The target was GH21807.

Target sequence: MNSLKTATLRFANLASSATGALGKRDFTRSLWHMTKTPADAVGDHVTVLNVHKPSINCTCGCNVHTKGERELVEFLTEEILAERKVQKGKTVPTTLDGFSVKLTGSEVELSKQTDKEKVIISLNVNHTVDSEQEPEINPNADKPELGEMRSKPQFEVDIVKGNTTLSFTCSYLEGEAQEGEYNDVFSIDEMSIYEGEWNEKIYAVAGDVLDGYLYDLLMNLLEEKGISNEFAEKLSDLATAHEHISYIALLEKLSKFTGSK

Starting binder sequence: GKSYSEMSYRERIEYQKFHIAKVVLLLANGSYTEEEAQALYDRFQAAGLSLRQLRRMGNEFLETGDFDAFMREVDRRHALR

In silico complex, binder last:
Amino acid sequence: MNSLKTATLRFANLASSATGALGKRDFTRSLWHMTKTPADAVGDHVTVLNVHKPSINCTCGCNVHTKGERELVEFLTEEILAERKVQKGKTVPTTLDGFSVKLTGSEVELSKQTDKEKVIISLNVNHTVDSEQEPEINPNADKPELGEMRSKPQFEVDIVKGNTTLSFTCSYLEGEAQEGEYNDVFSIDEMSIYEGEWNEKIYAVAGDVLDGYLYDLLMNLLEEKGISNEFAEKLSDLATAHEHISYIALLEKLSKFTGSK
Amino acid sequence: GKSYSEMSYRERIEYQKFHIAKVVLLLANGSYTEEEAQALYDRFQAAGLSLRQLRRMGNEFLETGDFDAFMREVDRRHALR
Repeated sequence: MNSLKTATLRFANLASSATGALGKRDFTRSLWHMTKTPADAVGDHVTVLNVHKPSINCTCGCNVHTKGERELVEFLTEEILAERKVQKGKTVPTTLDGFSVKLTGSEVELSKQTDKEKVIISLNVNHTVDSEQEPEINPNADKPELGEMRSKPQFEVDIVKGNTTLSFTCSYLEGEAQEGEYNDVFSIDEMSIYEGEWNEKIYAVAGDVLDGYLYDLLMNLLEEKGISNEFAEKLSDLATAHEHISYIALLEKLSKFTGSK
Repeated sequence: GKSYSEMSYRERIEYQKFHIAKVVLLLANGSYTEEEAQALYDRFQAAGLSLRQLRRMGNEFLETGDFDAFMREVDRRHALR
């Protein structure tokens, strides 16, 4: 098993090329922070005077915390509760359509072993919550829709027979492509086949330069191995849940870090 | 301009926030104008609301129908800034 080859190395390369604009700084918020907050003039906590620290009631259980740290913890407390309410106790399943699910931080690995081969699906939920589908206002729909913020990460499928690995890199497709027909939920971005461990010198061919019939046969092969449209939709549901759980966990860690001793 | 598929990640986020403004107005009033949607979107931006926060707030509004509660939360977030 080639765990060093999996999502970390490949996704880091693809993510870095795609994520130049995905900095974690809120540029919109940075541009809007032009005014002083008037909050220092309003003592809505029990504390009355920010300048008089010895005679002022300490507003926290630790005397080393700044106003900013206290406000951050208070905000995070509210946000964590609100996000848990939306989560409604959803968890990531330990199996999905016969695949065993293994979570390692932001990495998700699904595997299925048969007599002949092992099928491994790898993805990373970092930076993958995206609104890739254009939202529509359909006046004929029962309800207006808000669009969904879902995780549809690029995923890798490795089919391992002995020392040989057939590898696909796949991406989710946007919306409806054609009228009236079955549409693929995902596409093959590239494929490779190799012996031993993956490395950067392994030749890979882009899916969009393959013969169309060959491409169709490969998609059918993937479906036979369990990677169908229905599976890919469930995989996105799983990735969405794991990203949300990971986000809440990050907020909790930030709150504990900020409020500690 | 750009088609949705040509937008950057940040542009798609902002487009989605604008879409939420349209949906909220449509449900609250039965219709919206571009000017009304822009005004509500500008209030989202002034309050510093992220797409994740707006979806949570919007889904609550869809369940309750309480537009006043939605707007109170927008204003509350603005006041924190």

Nothing was tested at the bench, so all structures and effects on binding described here are computed predictions.

## Variant 1

The starting minibinder, which served as the current lead, received Ser5Lys, Arg12Phe and Glu63Gln. Arg12, on helix 1, had formed a salt bridge with target Glu174, while Ser5 and Glu63 only grazed target Glu174 and Lys88, respectively.

The set was expected to hurt binding badly and was dropped. The binder could no longer be placed reliably. Trading a paired charge for a phenyl ring was a plausible cause, although the mutations were not tested separately.

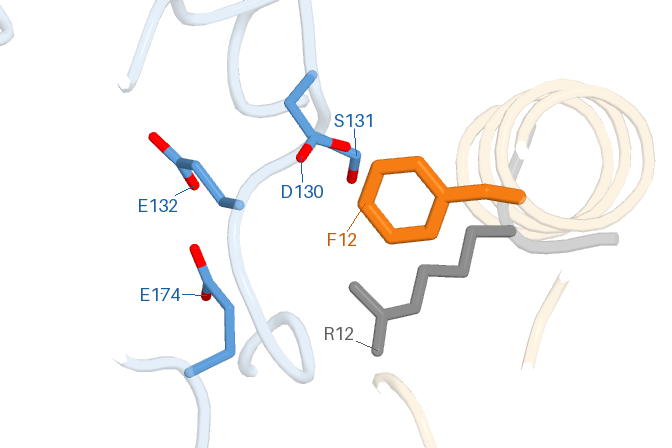
Arg12Phe near target Asp130, Ser131, Glu132 and Glu174, with the old side chain gray, the new one orange and target residues blue. Each close-up shows one of several predicted models, with close polar atoms joined by dashes; only those that persist from model to model count as bonds in the text.

## Variant 2

Leu51Phe, Arg55Gln and Arg56Asn all fell on helix 3. Leu51 had rested against target Met149. Arg55 had hydrogen-bonded to target Ser131 and the Glu148 backbone while lying along Gly147 to Met149, and Arg56 had paired with target Glu79 and Glu83.

These mutations were expected to hurt, and the current lead stayed. Phe51 still met Met149, but Gln55 made only a hydrogen bond to the Gly147 backbone, and Asn56 replaced the salt bridges with a hydrogen bond to Glu83. Short, neutral amides probably lacked the reach and charge that this acidic surface favored.

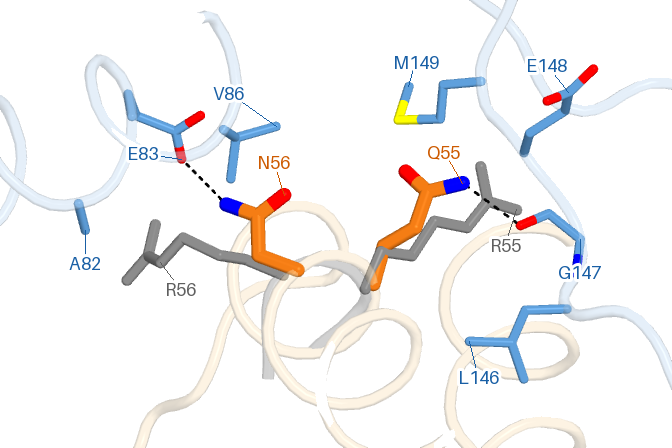
Arg55Gln and Arg56Asn with target Glu83, Val86 and Leu146 to Met149.

## Variant 3

His19Tyr changed a helix 1 residue that had lain against target Pro135, Glu136 and Ile137 and hydrogen-bonded to the Glu145 backbone.

It was expected to make little difference and was not kept. In a shifted pose, tyrosine preserved those contacts and added target Leu146 and a hydrogen bond to the Glu136 backbone. Binder Lys22 lost touch with Ile137, which may have offset the gain.

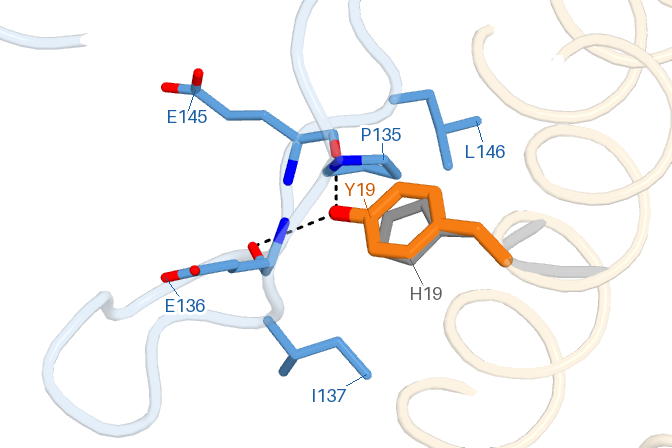
His19Tyr with target Pro135, Glu136, Ile137, Glu145 and Leu146, the old binder overlaid on the new pose.

## Variant 4

Val23Ala trimmed a helix 1 side chain that had touched target Pro144 and Leu146.

Expected binding was essentially unchanged, and valine stayed. Alanine reached only Pro144, but the pose moved and binder Leu62 also came against that proline, perhaps making up for the lost nonpolar surface.

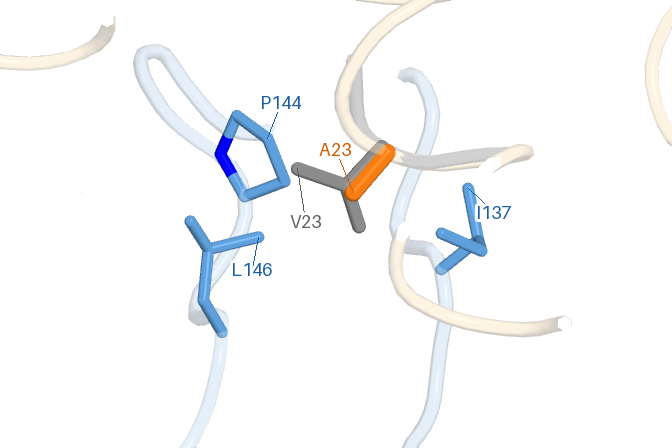
Val23Ala with target Ile137, Pro144 and Leu146, the old binder overlaid on the new pose.

## Variant 5

Tyr9Phe was combined with Arg55Lys and Arg56Gln. Tyr9, on helix 1, had hydrogen-bonded to the backbone of target Val129 and touched Asp130. Arg55 had held the target loop at Ser131 and Glu148, and Arg56 had bridged to target Glu79 and Glu83.

The combination was expected to hurt severely, so it was discarded. No dependable pose emerged. Lysine keeps a positive charge but lacks arginine's broad hydrogen-bonding group, and glutamine has no charge. As in variant 2, losing these arginines was a likely cause, though the missing Tyr9 hydroxyl may have contributed.

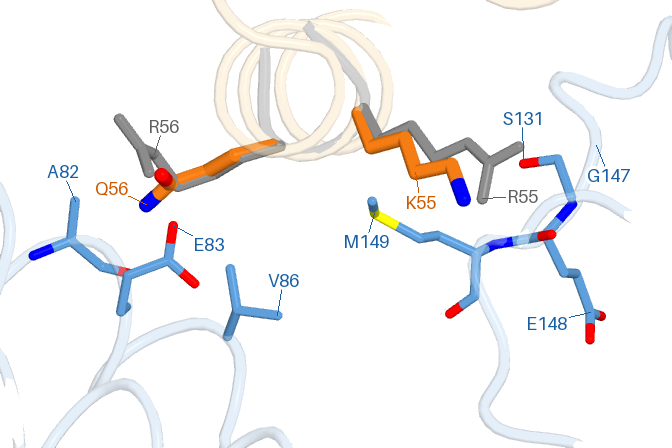
Arg55Lys and Arg56Gln, overlaid on the earlier pose, with target Glu83, Val86, Ser131 and Gly147 to Met149.

## Variant 6

Tyr4Leu altered the N-terminal loop, and Gln16Asn and Leu26Ile altered helix 1. Tyr4 had lain along target Glu132 to Pro135 and hydrogen-bonded to the Ser131 backbone. Gln16 had touched target Ser131 and Pro135 and bonded to the Gln133 backbone, while Leu26 had only brushed target Ile137.

Together they were expected to help, and this variant became the current lead. The pose shifted, with Leu4 against target Gln133 and Glu174, Asn16 hydrogen-bonded to the Glu132 and Glu134 backbones, and Ile26 against Pro139 and Pro144. Binder Tyr32 gained a hydrogen bond to the Ile137 backbone, while binder Tyr15 lost its bond to Glu134. A better fit along this proline-rich target loop probably explained the gain, but no mutation could be credited alone.

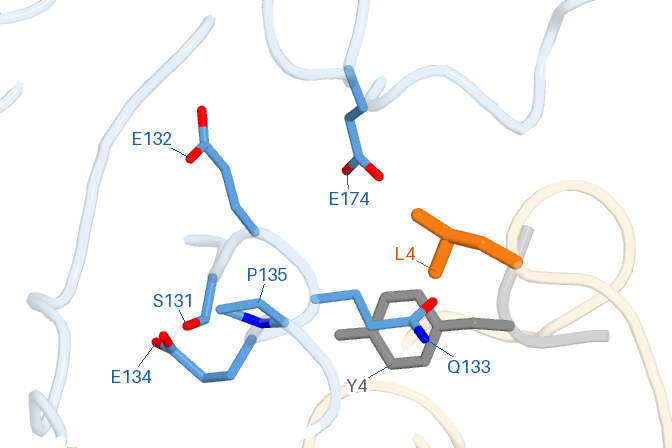
Tyr4Leu with target Ser131 to Pro135 and Glu174.

## Variant 7

Tyr15Asp, Arg52Glu and Arg55Lys came next. Tyr15 had touched target Gln133. Arg52, on helix 3, had formed a salt bridge with target Glu243 and lain against Glu83, Met149 and Tyr247. Arg55 now paired with target Glu134 and bonded to the Leu146 and Gly147 backbones.

This set was expected to hurt a great deal and was not carried forward. The complex could not be modelled with any certainty. New carboxylates facing an acidic surface were probably repelled, and lysine may have been a poor substitute at position 55.

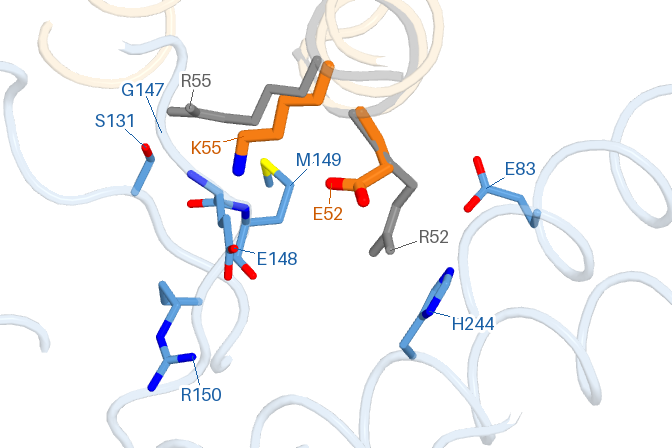
Arg55Lys and Arg52Glu, overlaid on the earlier pose, with target Glu83, Ser131, Glu148, Met149 and His244.

## Variant 8

Leu27Asn was paired with Arg52Glu. Leu27, on helix 1, had contacted target Pro144, and Arg52 had bridged to target Glu243.

The pair was expected to hurt heavily, leaving the current lead in place. Again the binder's position was uncertain. Charge reversal near target Glu83 and Glu243, shared with variant 7, was the likelier culprit, although asparagine also put a polar group where leucine had covered a proline.

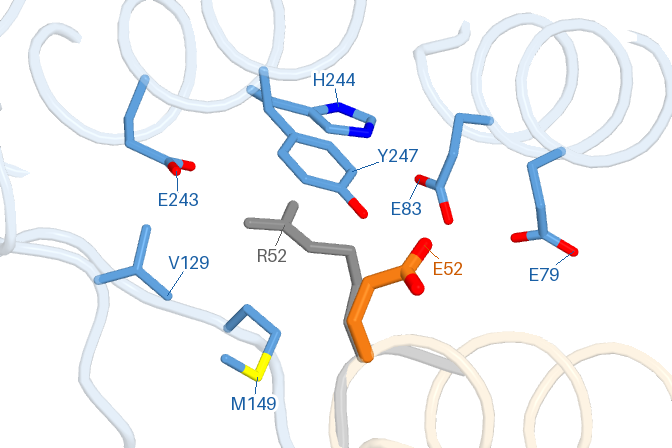
Arg52Glu, overlaid on the earlier pose, with target Glu83, Met149, Glu243 and Tyr247.

## Variant 9

Gly30His changed a loop residue that had skimmed target Pro139 and Asn140. Arg52Val shortened the side chain that had reached target Glu243 and Tyr247.

The variant was expected to hurt binding sharply and was set aside. It gave no trustworthy pose. Since valine is uncharged, the results at position 52 suggested that losing arginine was costly even without repulsion. Replacing a flexible glycine could also have disturbed the binder's loop.

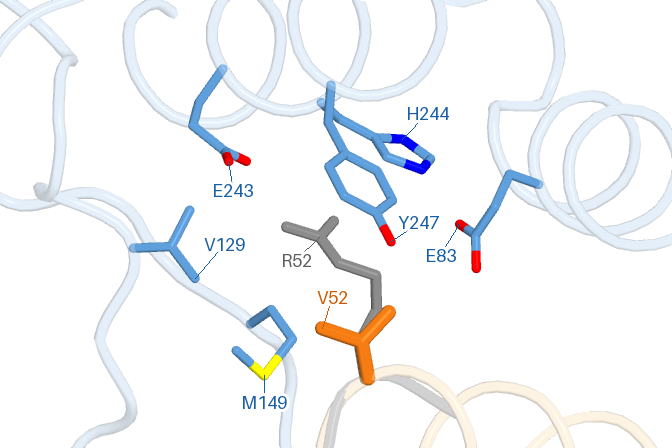
Arg52Val, overlaid on the earlier pose, with target Glu83, Met149, Glu243 and Tyr247.

## Variant 10

Asn16Gln, Ile26Gln and Arg77Leu were made together. Asn16 had bonded to the backbone at target Glu132 and Glu134, Ile26 had touched target Pro139 and Pro144, and Arg77, on helix 4, had paired with target Glu79.

They were expected to hurt substantially, and none was kept. In the altered pose, Gln16 had no lasting contact, Gln26 left the prolines for target Ile137, and Leu77 only grazed target Phe75 and Glu79. Binder Tyr32 also lost its hold on target Ile137 to Pro139. A looser grip on the loop was a likely reason, consistent with variant 6.

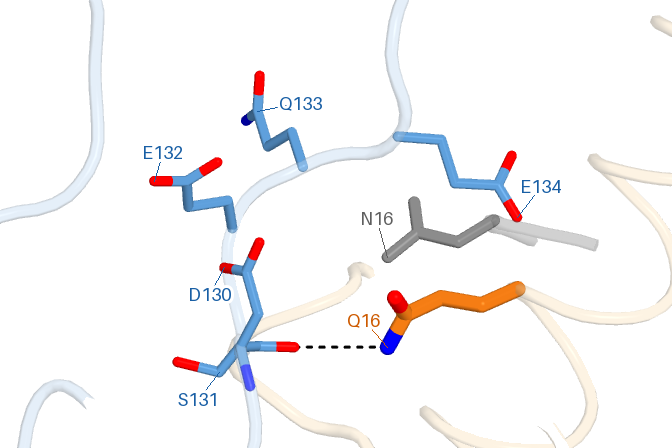
Asn16Gln with target Asp130 to Glu134.

## Variant 11

Arg77Phe, made alone, replaced the helix 4 arginine that had formed a salt bridge with target Glu79.

This mutation was expected to help and was adopted into the current lead. Phe77 settled against target Phe75, and as the pose adjusted, binder Gln53 hydrogen-bonded to Glu79, though binder Tyr32 lost contacts with the target loop. Contact between aromatic rings apparently outweighed the salt bridge. The smaller leucine in variant 10 had hardly reached Phe75.

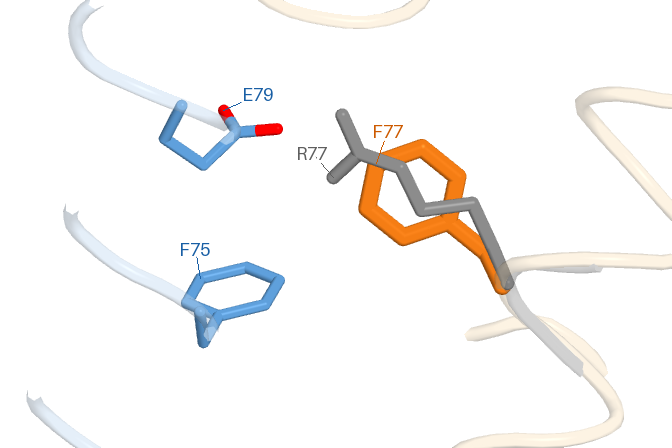
Arg77Phe with target Phe75 and Glu79, the old binder overlaid on the new pose.

## Variant 12

Glu60Asp shortened a helix 3 residue that had paired with target Lys85.

It was expected neither to help nor to hurt, and glutamate remained. Aspartate made no persistent contact, and the pose shifted. The salt bridge seemed to contribute little, as is common for exposed charge pairs.

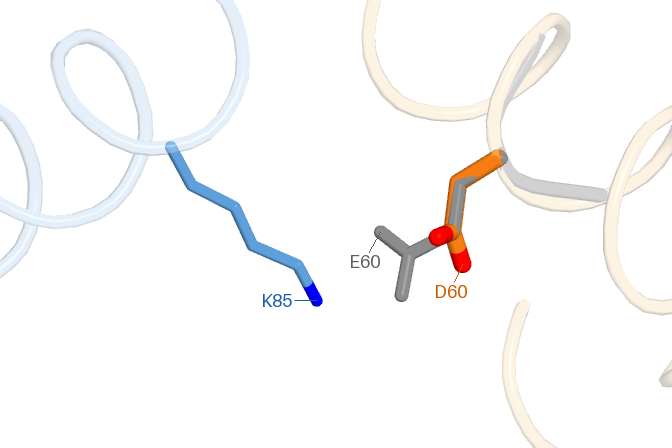
Glu60Asp with target Lys85, the old binder overlaid on the new pose.

## Variant 13

Arg43Trp and Gln53Tyr introduced large aromatic side chains. Arg43, on helix 2, had made no regular target contact, and Gln53, on helix 3, had hydrogen-bonded to target Glu79.

The pair was expected to hurt greatly and was dropped. Trp43 touched target Ala18, Tyr53 kept the bond to Glu79 and lay against it, and binder Ile13 left target Ser131 as the pose moved. These contacts did not explain so large a loss.

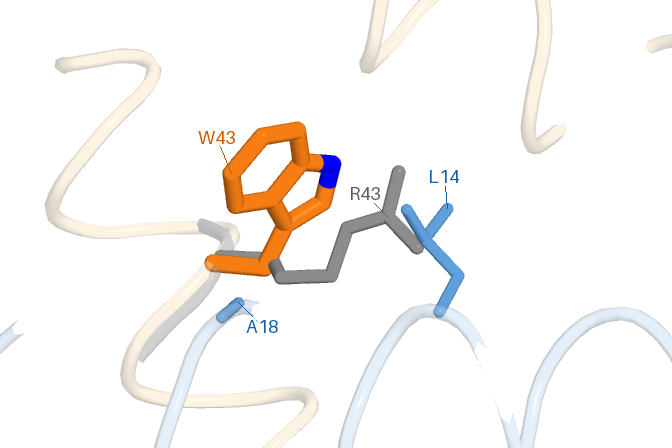
Arg43Trp with target Leu14 and Ala18, the old binder overlaid on the new pose.

## Variant 14

Ser3Asn accompanied a return to His19Tyr. Ser3, in the N-terminal loop, had no stable target contact. His19 now touched target Glu134 and Ile137 and bonded to the Pro135 backbone.

The two were expected to help, making this variant the current lead. Asn3 stayed clear of the target, while Tyr19 kept Glu134 and Ile137 and bonded to the Glu145 backbone instead. In the shifted pose, binder Met7, Tyr15 and Ile26 gained contacts with target Gln133, Glu134 and Pro139, respectively, though some hydrogen bonds elsewhere were lost. Tyrosine had been neutral in variant 3, so any benefit from it may have depended on the intervening mutations or on Asn3.

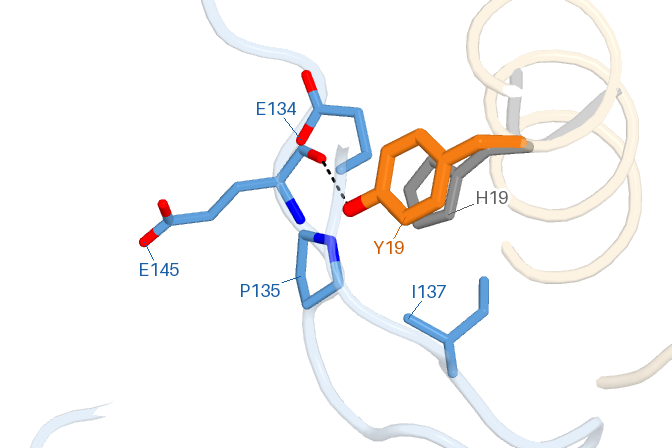
His19Tyr with target Glu134, Pro135, Ile137 and Glu145, the old binder overlaid on the new pose.

## Variant 15

Tyr9Pro, Arg10Glu and Glu63Asp were combined. By now Tyr9 only brushed target Val129 and Asp130, Arg10 had no consistent contact, and Glu63, on helix 3, paired with target Lys88.

Expected binding stayed about level, and the mutations were not kept. None of the new residues held a target contact, and binder Leu4, Ile26 and Ser31 each lost some hold on the target loop. The start of helix 1 and the Lys88 salt bridge appeared dispensable in this pose.

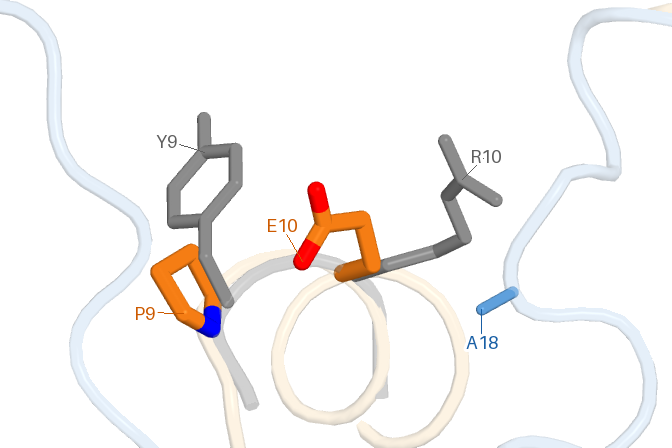
Tyr9Pro and Arg10Glu with target Ala18, the old binder overlaid on the new pose.

## The resulting design

Variant 14 was the best overall, carrying Ser3Asn, Tyr4Leu, Gln16Asn, His19Tyr, Leu26Ile and Arg77Phe. It was predicted to bind far better than the starting design, with a confidently modelled interface.

Final binder sequence: GKNLSEMSYRERIEYNKFYIAKVVLILANGSYTEEEAQALYDRFQAAGLSLRQLRRMGNEFLETGDFDAFMREVDRFHALR

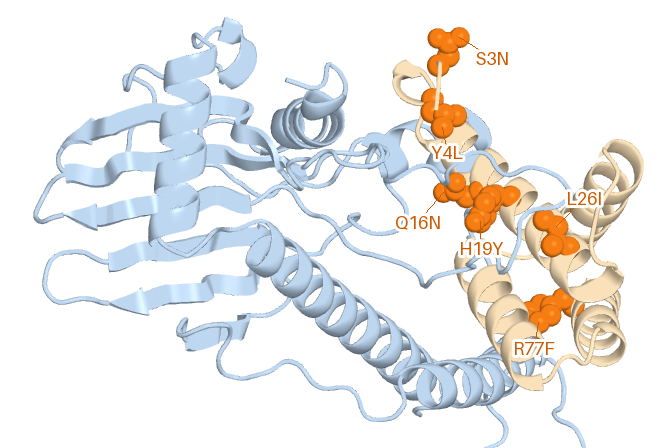
The final complex, with the target pale blue, the binder pale orange and side chains that differ from the start as orange spheres.

## What the predictions favored

The predictions favored long, positive side chains on binder helix 3. Arg52 paired with target Glu243, Arg55 with Asp130 and Glu134, and Arg56 with Glu79 and Glu83. Every variant that replaced any of them fared worse, even with lysine, although each also carried other mutations.

Along the target loop from Glu132 to Leu146, the favored design combined backbone hydrogen bonds from binder Asn16, Tyr19 and Tyr32 with nonpolar contacts from Ile20, Val23 and Ile26. At binder position 77, phenylalanine against target Phe75 was preferred to arginine, the only gain traced to a single mutation.

Binder positions 9, 10, 60 and 63 tolerated the changes tried on the later leads, and position 23 accepted alanine. The predictions argued against acidic or short residues in place of the helix 3 arginines and, less firmly, against polar residues at 26 and 27 or the bulky pair of Trp43 and Tyr53.